# Side-chain swaps in an antibody Fv against a helix-turn-helix protein

The target was a helix-turn-helix conjugative transposon-like domain-containing protein.

Target sequence: MTTRTGKTTDDERGLLPYPVIIAATKGEPQAMNIVCQHYAGYIAHLSMRKLRDERGNTYYGIDEDIRDRLRSKLMQAVLIFKI

Starting Fv, with VH and VL each numbered sequentially: VH: EVQLVESGGGLVQPGGSLRLSCAASGFTLRIGYTNWVRQAPGKGLEWVGEILSLLPLSTTHYAESVKGRFTISRDDSKNSLYLQMNSLKTEDTAVYYCARDITFIPPSSGVLEFEAPWGQGTTVTVSS VL: DIVMTQTPLSLSVTPGQPASISCKSSQSLQTSSGTNFLNWVLQKPGQSPQRLIYEASDRASGVPDRFSGSGSGTDFTLKISRVEAEDVGVYYCMQDYDPYTFGQGTKLEIK

Predicted starting complex, target first:
Amino acid sequence: MTTRTGKTTDDERGLLPYPVIIAATKGEPQAMNIVCQHYAGYIAHLSMRKLRDERGNTYYGIDEDIRDRLRSKLMQAVLIFKI
Amino acid sequence: EVQLVESGGGLVQPGGSLRLSCAASGFTLRIGYTNWVRQAPGKGLEWVGEILSLLPLSTTHYAESVKGRFTISRDDSKNSLYLQMNSLKTEDTAVYYCARDITFIPPSSGVLEFEAPWGQGTTVTVSS
Amino acid sequence: DIVMTQTPLSLSVTPGQPASISCKSSQSLQTSSGTNFLNWVLQKPGQSPQRLIYEASDRASGVPDRFSGSGSGTDFTLKISRVEAEDVGVYYCMQDYDPYTFGQGTKLEIK
Repeated sequence: MTTRTGKTTDDERGLLPYPVIIAATKGEPQAMNIVCQHYAGYIAHLSMRKLRDERGNTYYGIDEDIRDRLRSKLMQAVLIFKI
Repeated sequence: EVQLVESGGGLVQPGGSLRLSCAASGFTLRIGYTNWVRQAPGKGLEWVGEILSLLPLSTTHYAESVKGRFTISRDDSKNSLYLQMNSLKTEDTAVYYCARDITFIPPSSGVLEFEAPWGQGTTVTVSS
Repeated sequence: DIVMTQTPLSLSVTPGQPASISCKSSQSLQTSSGTNFLNWVLQKPGQSPQRLIYEASDRASGVPDRFSGSGSGTDFTLKISRVEAEDVGVYYCMQDYDPYTFGQGTKLEIK
């Protein structure tokens, strides 16, 4: 199975300009930020957790620590990506 | 039906190679964490390695005991992962499981908490 | 690596009585938002492992409510309010904050 649930988003097409891709794989900060924004939806999805408020009630939200960690792992993946 | 099925185990001599497969049904391996975990006879559970999939990108990490010898890869056409095991040692003898982290999809999508049960495992025996 | 330490390593329980297993991690498993990356896994004799508890206290699908998890940070507990014969097996705590690491396991037996 190669498809994602919900199919057909602009994120699935992966349309980043080639110069941005090249710069990101070399670690250029602005280019890397553009790549991270491109994948932000997937990162948010993976960062969703059942969280608890001060009264102990559960709610659904993004755990910021998980999101930051996944962003770092995405940056790692970009730096080793072969063009 | 959400399922993980391991395969490819067998008997192999020390120094040999073997490729294990982990096939997923009912969900995609292209997003999220999937882990290989093993259990030597009579022993506890030991983590072997992980792949974090972020379409089409991925990162992998390995336990020190297997680093340099084992490689995890993804085959999207078969919705499968592979564990390529090279330079096998007798201490690699174990049942191998693939395991999926729990993934939580927002309620706005109408999809609830996702969890894949552990598969049945596949047995690797490394002996002369 | 995050080291997970379970106590006790073996537990023999009369049916209907409670049981408690402790798990300690070498570093905090809790994010600043409160997520605890602590799971409890049961391996019944001759079977594959199965997840009982995730995020320290949430029961996995199909797990009876006599199983409860508690704790945060570095100290976690699994409780079984009334042990039944089907609860026999080895219980592992497992962290999924970083690459998985497991406790040594607690073998639960019926006496």

All structures and changes in binding described here were computed, and none was checked by measurement.

## Step 1: VH S108G

Bearing VH S108G, the binder was predicted to bind with unchanged strength. Neither serine nor glycine at this CDR-H3 position kept a lasting contact with the target, so there was probably little to lose. The starting Fv remained the template, the best design so far and the basis for the next swap.

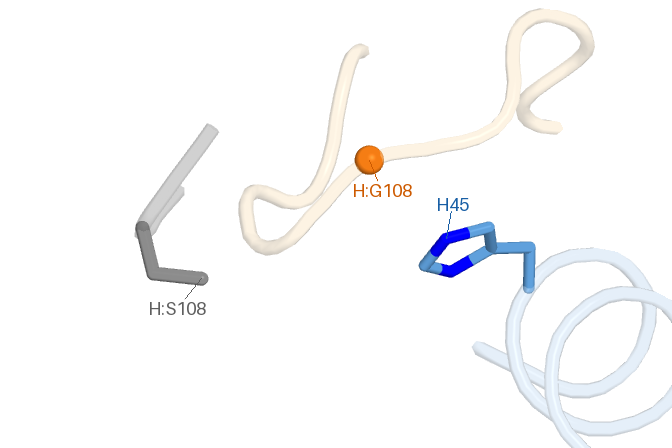
VH S108G near target H45, with the old binder laid onto the new pose, the old side chain gray, the new one orange and the target's residues blue. Only one of the repeated predictions is pictured each time, with dashes for its possible hydrogen bonds; only those that persist from model to model count as bonds in the text.

## Step 2: VH I31D/L57F/P106Y and VL T35R

Following VH I31D/L57F/P106Y and VL T35R, modelled binding was weaker. The pose shifted, and VH F57 and Y106 both reached more of the target. However, VH D31 lost isoleucine's packing on target L46, and VL R35, though salt-bridged to target D63, brought a positive charge close to target R49. Either new charge may have outweighed the added packing.

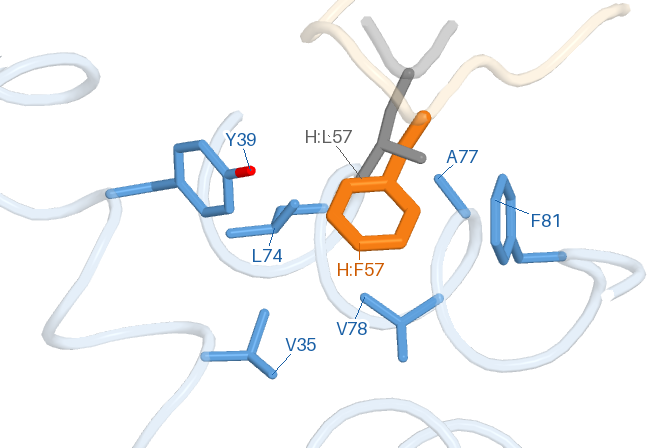
VH L57F among target V35, Y39, L74, A77, V78 and F81.

## Step 3: VL T31R

The calculation for VL T31R suggested poorer binding. In CDR-L1, threonine had hydrogen-bonded to target D63 and rested against both D63 and D65. Arginine kept only the D65 packing and formed no salt bridge. A short, well-placed hydroxyl apparently suited this acidic patch better than a long cation.

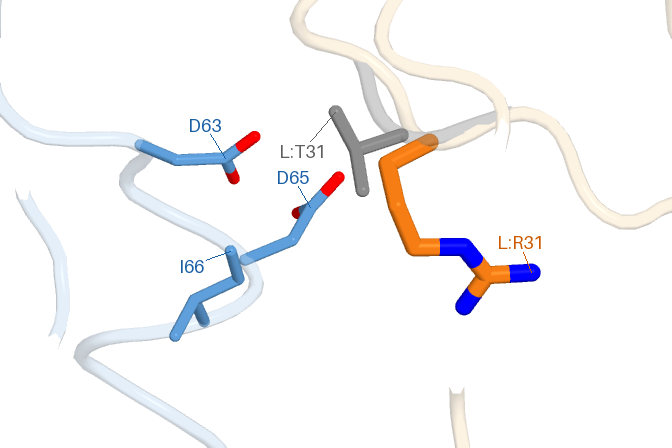
VL T31R beside target D63, D65 and I66.

## Step 4: VH L52Y/S58T and VL T35N/D98P

With VH L52Y/S58T and VL T35N/D98P, the binder was expected to bind less avidly. The first three swaps largely preserved their contacts, but the pose moved. In CDR-L3, VL P98 traded a salt bridge with target R69 for a backbone hydrogen bond, while VL Y97 lost its own bond to that arginine. This may have contributed, although no swap was isolated.

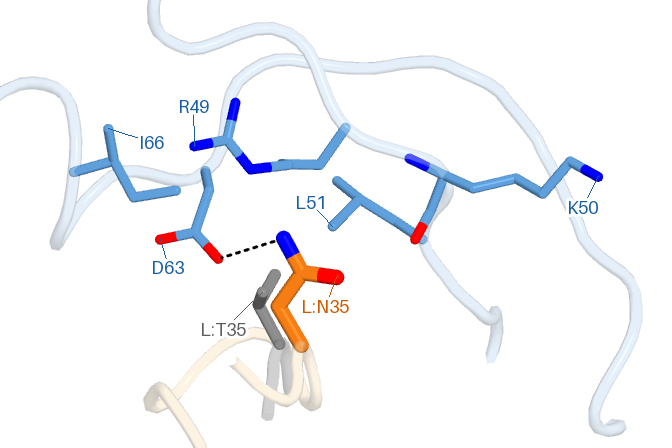
VL T35N near target R49, D63 and I66.

## Step 5: VL Y97F

Bearing VL Y97F, the Fv bound about as strongly in the model, and the template stayed. This residue held target R69 through its backbone, which phenylalanine did equally well. The neighbouring salt bridge from VL D98 to target R69 disappeared at no evident cost.

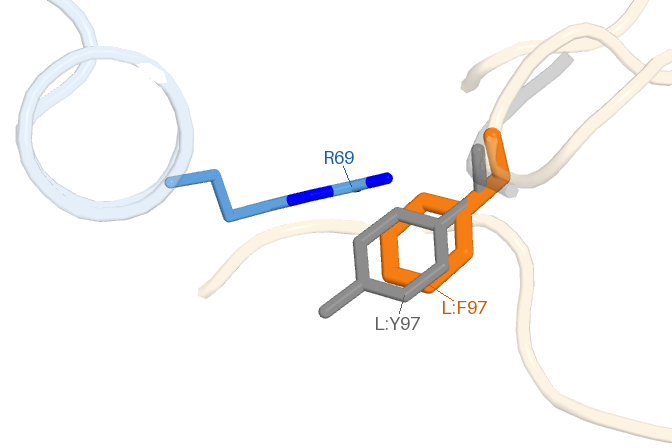
VL Y97F beside target R69.

## Step 6: VH L52V/S58T and VL S33R/T35A

Following VH L52V/S58T and VL S33R/T35A, predicted binding weakened. The complex could not be modelled reliably, so any explanation is tentative. Valine shortened a CDR-H2 side chain that had lain against target L70 and K73, and both VL swaps altered residues that had contacted target D63.

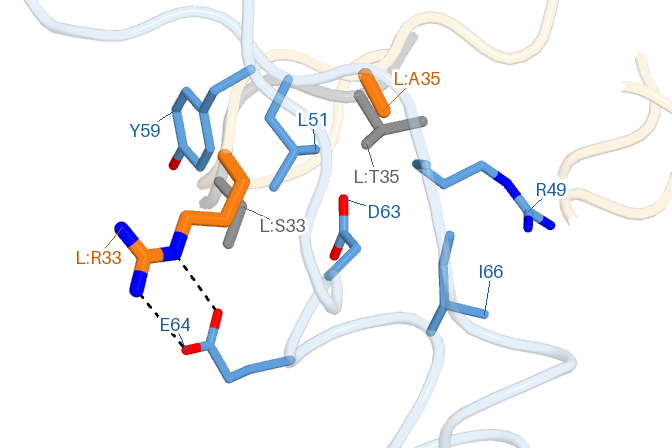
VL S33R/T35A near target R49, L51, D63 and E64.

## Step 7: VL T35V

Modelling VL T35V suggested better binding, and this variant became the template. Replacing the hydroxyl with a methyl removed a hydrogen bond to target D63 but preserved packing on target R49. VL F37 now also leaned on that arginine, and VL D58 gained a salt bridge to target K50. A compact nonpolar group plausibly fitted this spot well enough to make the hydrogen bond dispensable.

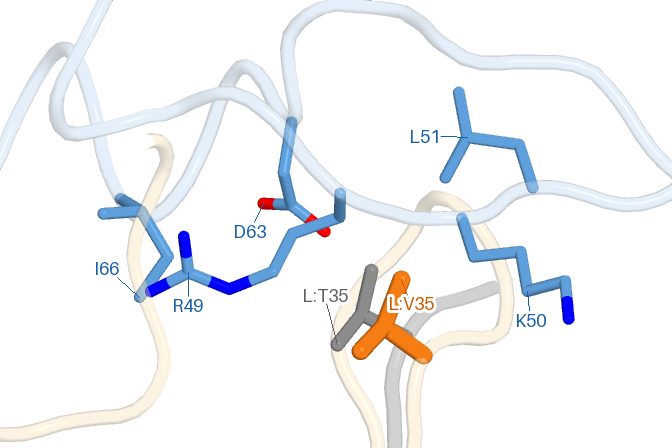
VL T35V near target R49, K50 and D63.

## Step 8: VL S32N/V35D/E55D/D58W

With VL S32N/V35D/E55D/D58W, the binder was predicted to hold the target less tightly. VL N32 kept its hydrogen bonds to target D65, and VL D55 paired with target R49. But VL D35 put a carboxylate beside target D63, and VL W58 gave up salt bridges to target K50 and R52. Poorer charge matching was a likely cause.

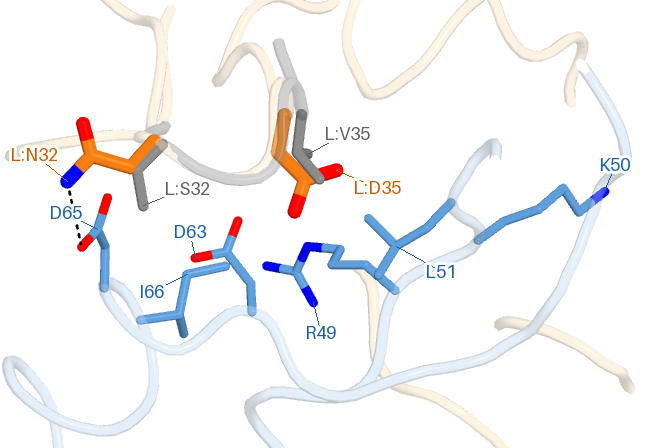
VL S32N/V35D near target R49, D63 and D65.

## Step 9: VH L112I

Carrying VH L112I, the binder showed essentially unchanged computed binding, and the swap was not kept. Neither isomer engaged the target consistently from this CDR-H3 position, which probably explains the indifference.

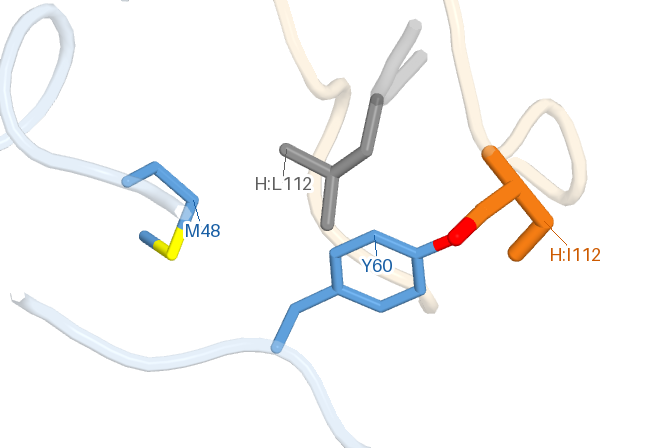
VH L112I near target M48 and Y60.

## Step 10: VH P56I

Following VH P56I, the binder was predicted to bind far more strongly and became the template. Isoleucine touched target F81 just as proline had, so the differences lay elsewhere in CDR-H2. VH L54 reached target I43, while VH L55 exchanged a backbone hydrogen bond to target Y39 for packing against Y39 and Y42. Removing proline's backbone constraint may have let these leucines settle onto the helix.

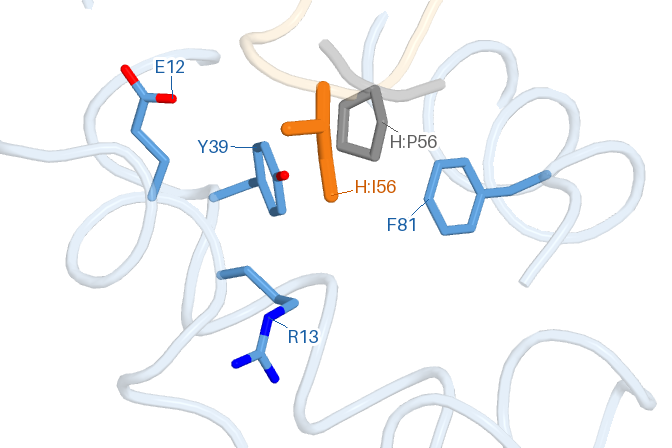
VH P56I near target E12, R13, Y39 and F81.

## Step 11: VH L55F/T59V and VL T31F/D98P

The prediction for VH L55F/T59V with VL T31F/D98P was much poorer binding. No trustworthy pose emerged. VL F31 lacked the hydroxyl that had bonded to target D63, echoing step 3, and VH F55 may have crowded target Y39 and Y42, but the blame could not be apportioned.

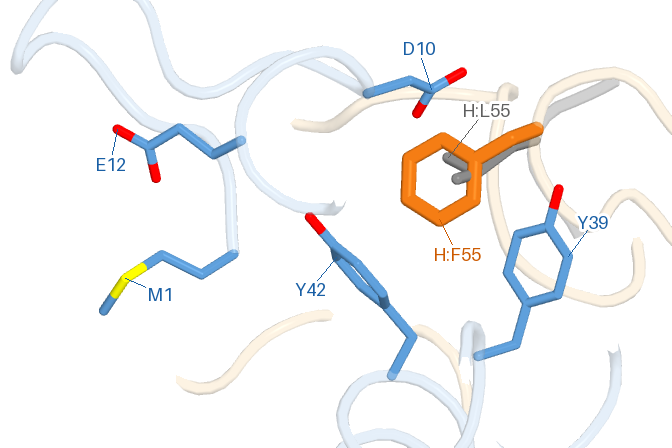
VH L55F near target E12, Y39 and Y42.

## Step 12: VH T28L/L57H/T59A/E113D

With VH T28L/L57H/T59A/E113D, the binder was expected to bind far less avidly. Its placement was again uncertain. Judging from the template, VH H57 brought a polar ring to a hydrophobic patch, VH A59 offered less surface to target Q76 and A77, and VH D113 shortened the acid that had reached target K50.

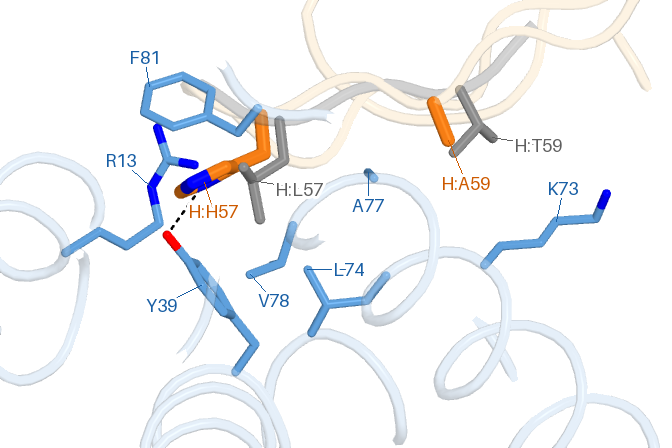
VH L57H/T59A near target Y39, A77, V78 and F81.

## Step 13: VH T28L/I31L/L57F/F104P

Bearing VH T28L/I31L/L57F/F104P, the binder was predicted to bind more strongly, and all four swaps entered the template. VH F57 retained leucine's contacts and extended to target V35 and L74. VH L31 preserved packing on target Y42 and L46, whereas VH L28 made no persistent contact.

In CDR-H3, VH F104 had lain against target M48, R49 and Y60. Proline instead met target H45, L46 and M48, with a backbone hydrogen bond to H45, and VH P106, L112 and F114 gained packing. The credit could not be divided, but VH L57F had made the same contacts in step 2, suggesting that its companions mattered.

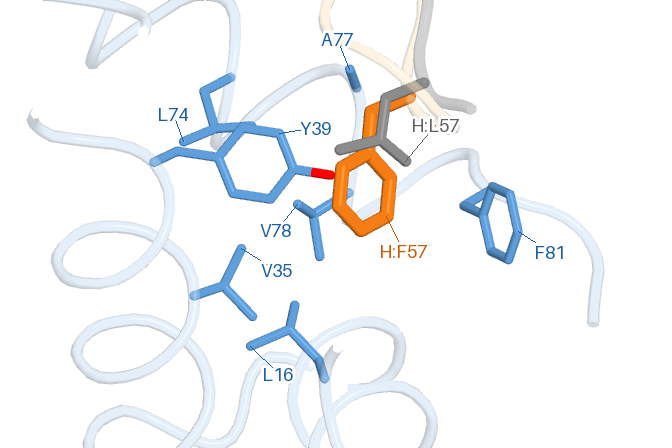
VH L57F among target L16, V35, Y39, L74, A77, V78 and F81.

## Step 14: VH G32R/I102L/L112F and VL S32G

Following VH G32R/I102L/L112F and VL S32G, modelled binding fell sharply. VH positions 32 and 102 only grazed the target before and after. VH F112 lost leucine's contact with target R49, and VH P104 stopped packing on target H45 and L46. VL G32 kept the backbone hydrogen bond to target D65 but lost the side-chain one. Both a disturbed CDR-H3 and the missing hydroxyl could have contributed.

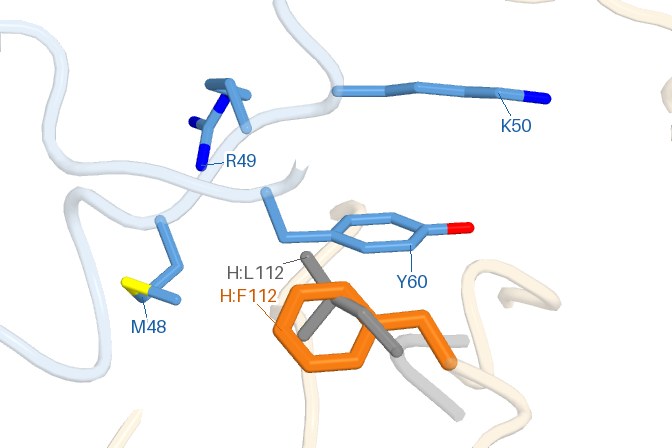
VH L112F beside target M48, R49, K50 and Y60.

## Step 15: VH I105H

The calculation for VH I105H suggested unchanged binding, so the template stood. Isoleucine had only brushed target H45, and histidine found no stable partner. VH P106 lost packing while VH F114 gained some, perhaps cancelling out.

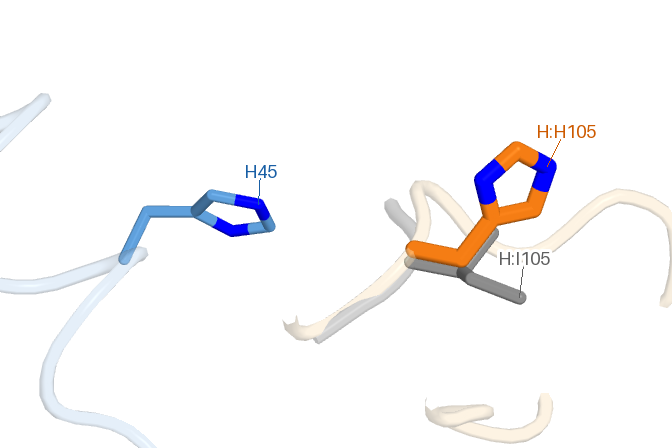
VH I105H near target H45.

## Step 16: VH F114Y

With VH F114Y, the binder was expected to bind much as before, and phenylalanine was retained. Either ring rested against target R49, and the added hydroxyl picked up no new interaction.

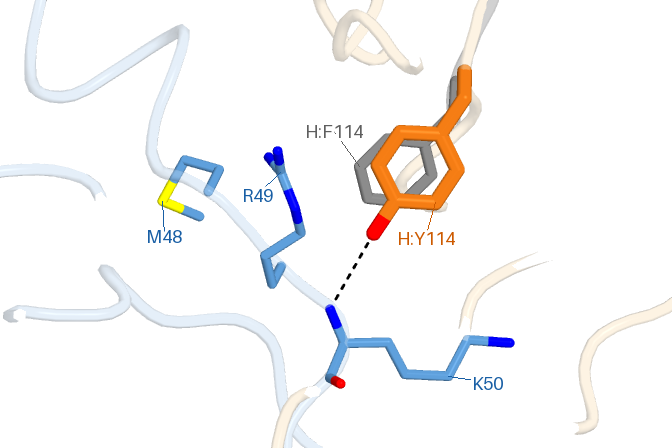
VH F114Y beside target M48, R49 and K50.

## Step 17: VL S33Y

Bearing VL S33Y, the binder had about the same predicted strength, leaving the template in place. Serine had skimmed target L51, D63 and E64, whereas tyrosine lay along D63, E64 and D65. The added contact brought no clear benefit, possibly because covering acidic side chains costs them hydration.

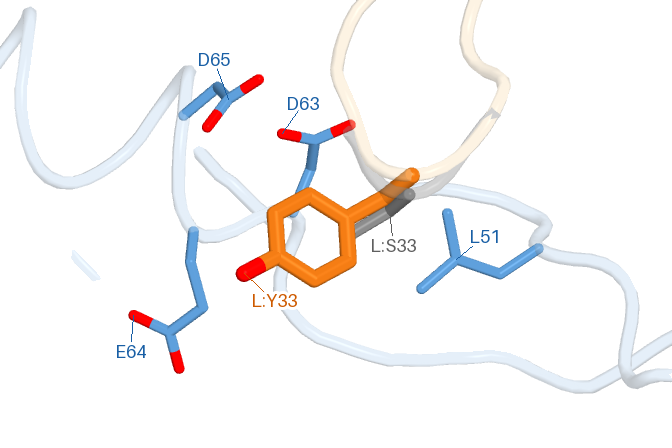
VL S33Y near target L51, D63, E64 and D65.

## The final design: VH T28L/I31L/P56I/L57F/F104P and VL T35V

The best design was the template from step 13, which also carried the swaps from steps 7 and 10. It was predicted to bind far better than the starting Fv, with a confidently modelled interface.

Final sequence: VH: EVQLVESGGGLVQPGGSLRLSCAASGFLLRLGYTNWVRQAPGKGLEWVGEILSLLIFSTTHYAESVKGRFTISRDDSKNSLYLQMNSLKTEDTAVYYCARDITPIPPSSGVLEFEAPWGQGTTVTVSS VL: DIVMTQTPLSLSVTPGQPASISCKSSQSLQTSSGVNFLNWVLQKPGQSPQRLIYEASDRASGVPDRFSGSGSGTDFTLKISRVEAEDVGVYYCMQDYDPYTFGQGTKLEIK

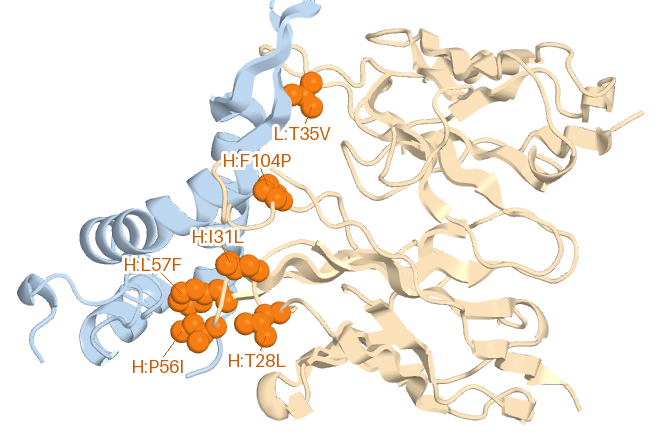
The whole final complex, with the target pale blue, the binder pale orange and side chains that differ from the start as orange spheres.

## What this target wants from a binder

The predictions favoured a hydrophobic CDR-H2 across the target's helices: leucines at VH 52, 54 and 55, isoleucine rather than proline at VH 56, and a large nonpolar residue at VH 57 facing target Y39, L74, A77 and F81. An aliphatic VH 31 covered target Y42 and L46. In CDR-H3, VH P104 and P106 met target H45, VH L112 lay on the strand residues M48, R49 and Y60 of the target, and VH 114 accepted phenylalanine or tyrosine.

On the more polar side, the favoured models kept small hydroxyl residues at VL 31 and 32 for target D63 and D65, VL V35 and E55 against target R49, VL F37 on target I66, and a backbone hydrogen bond from VL 97 to target R69.

The predictions argued directly against arginine at VL 31. Less certainly, since these swaps came in groups, they discouraged charge at VL 35, polar residues at VH 31 and 57, and extra bulk at VH 55 and 112. Single swaps at the fringe, at VH 105, VH 108 and VL 33, made little predicted difference.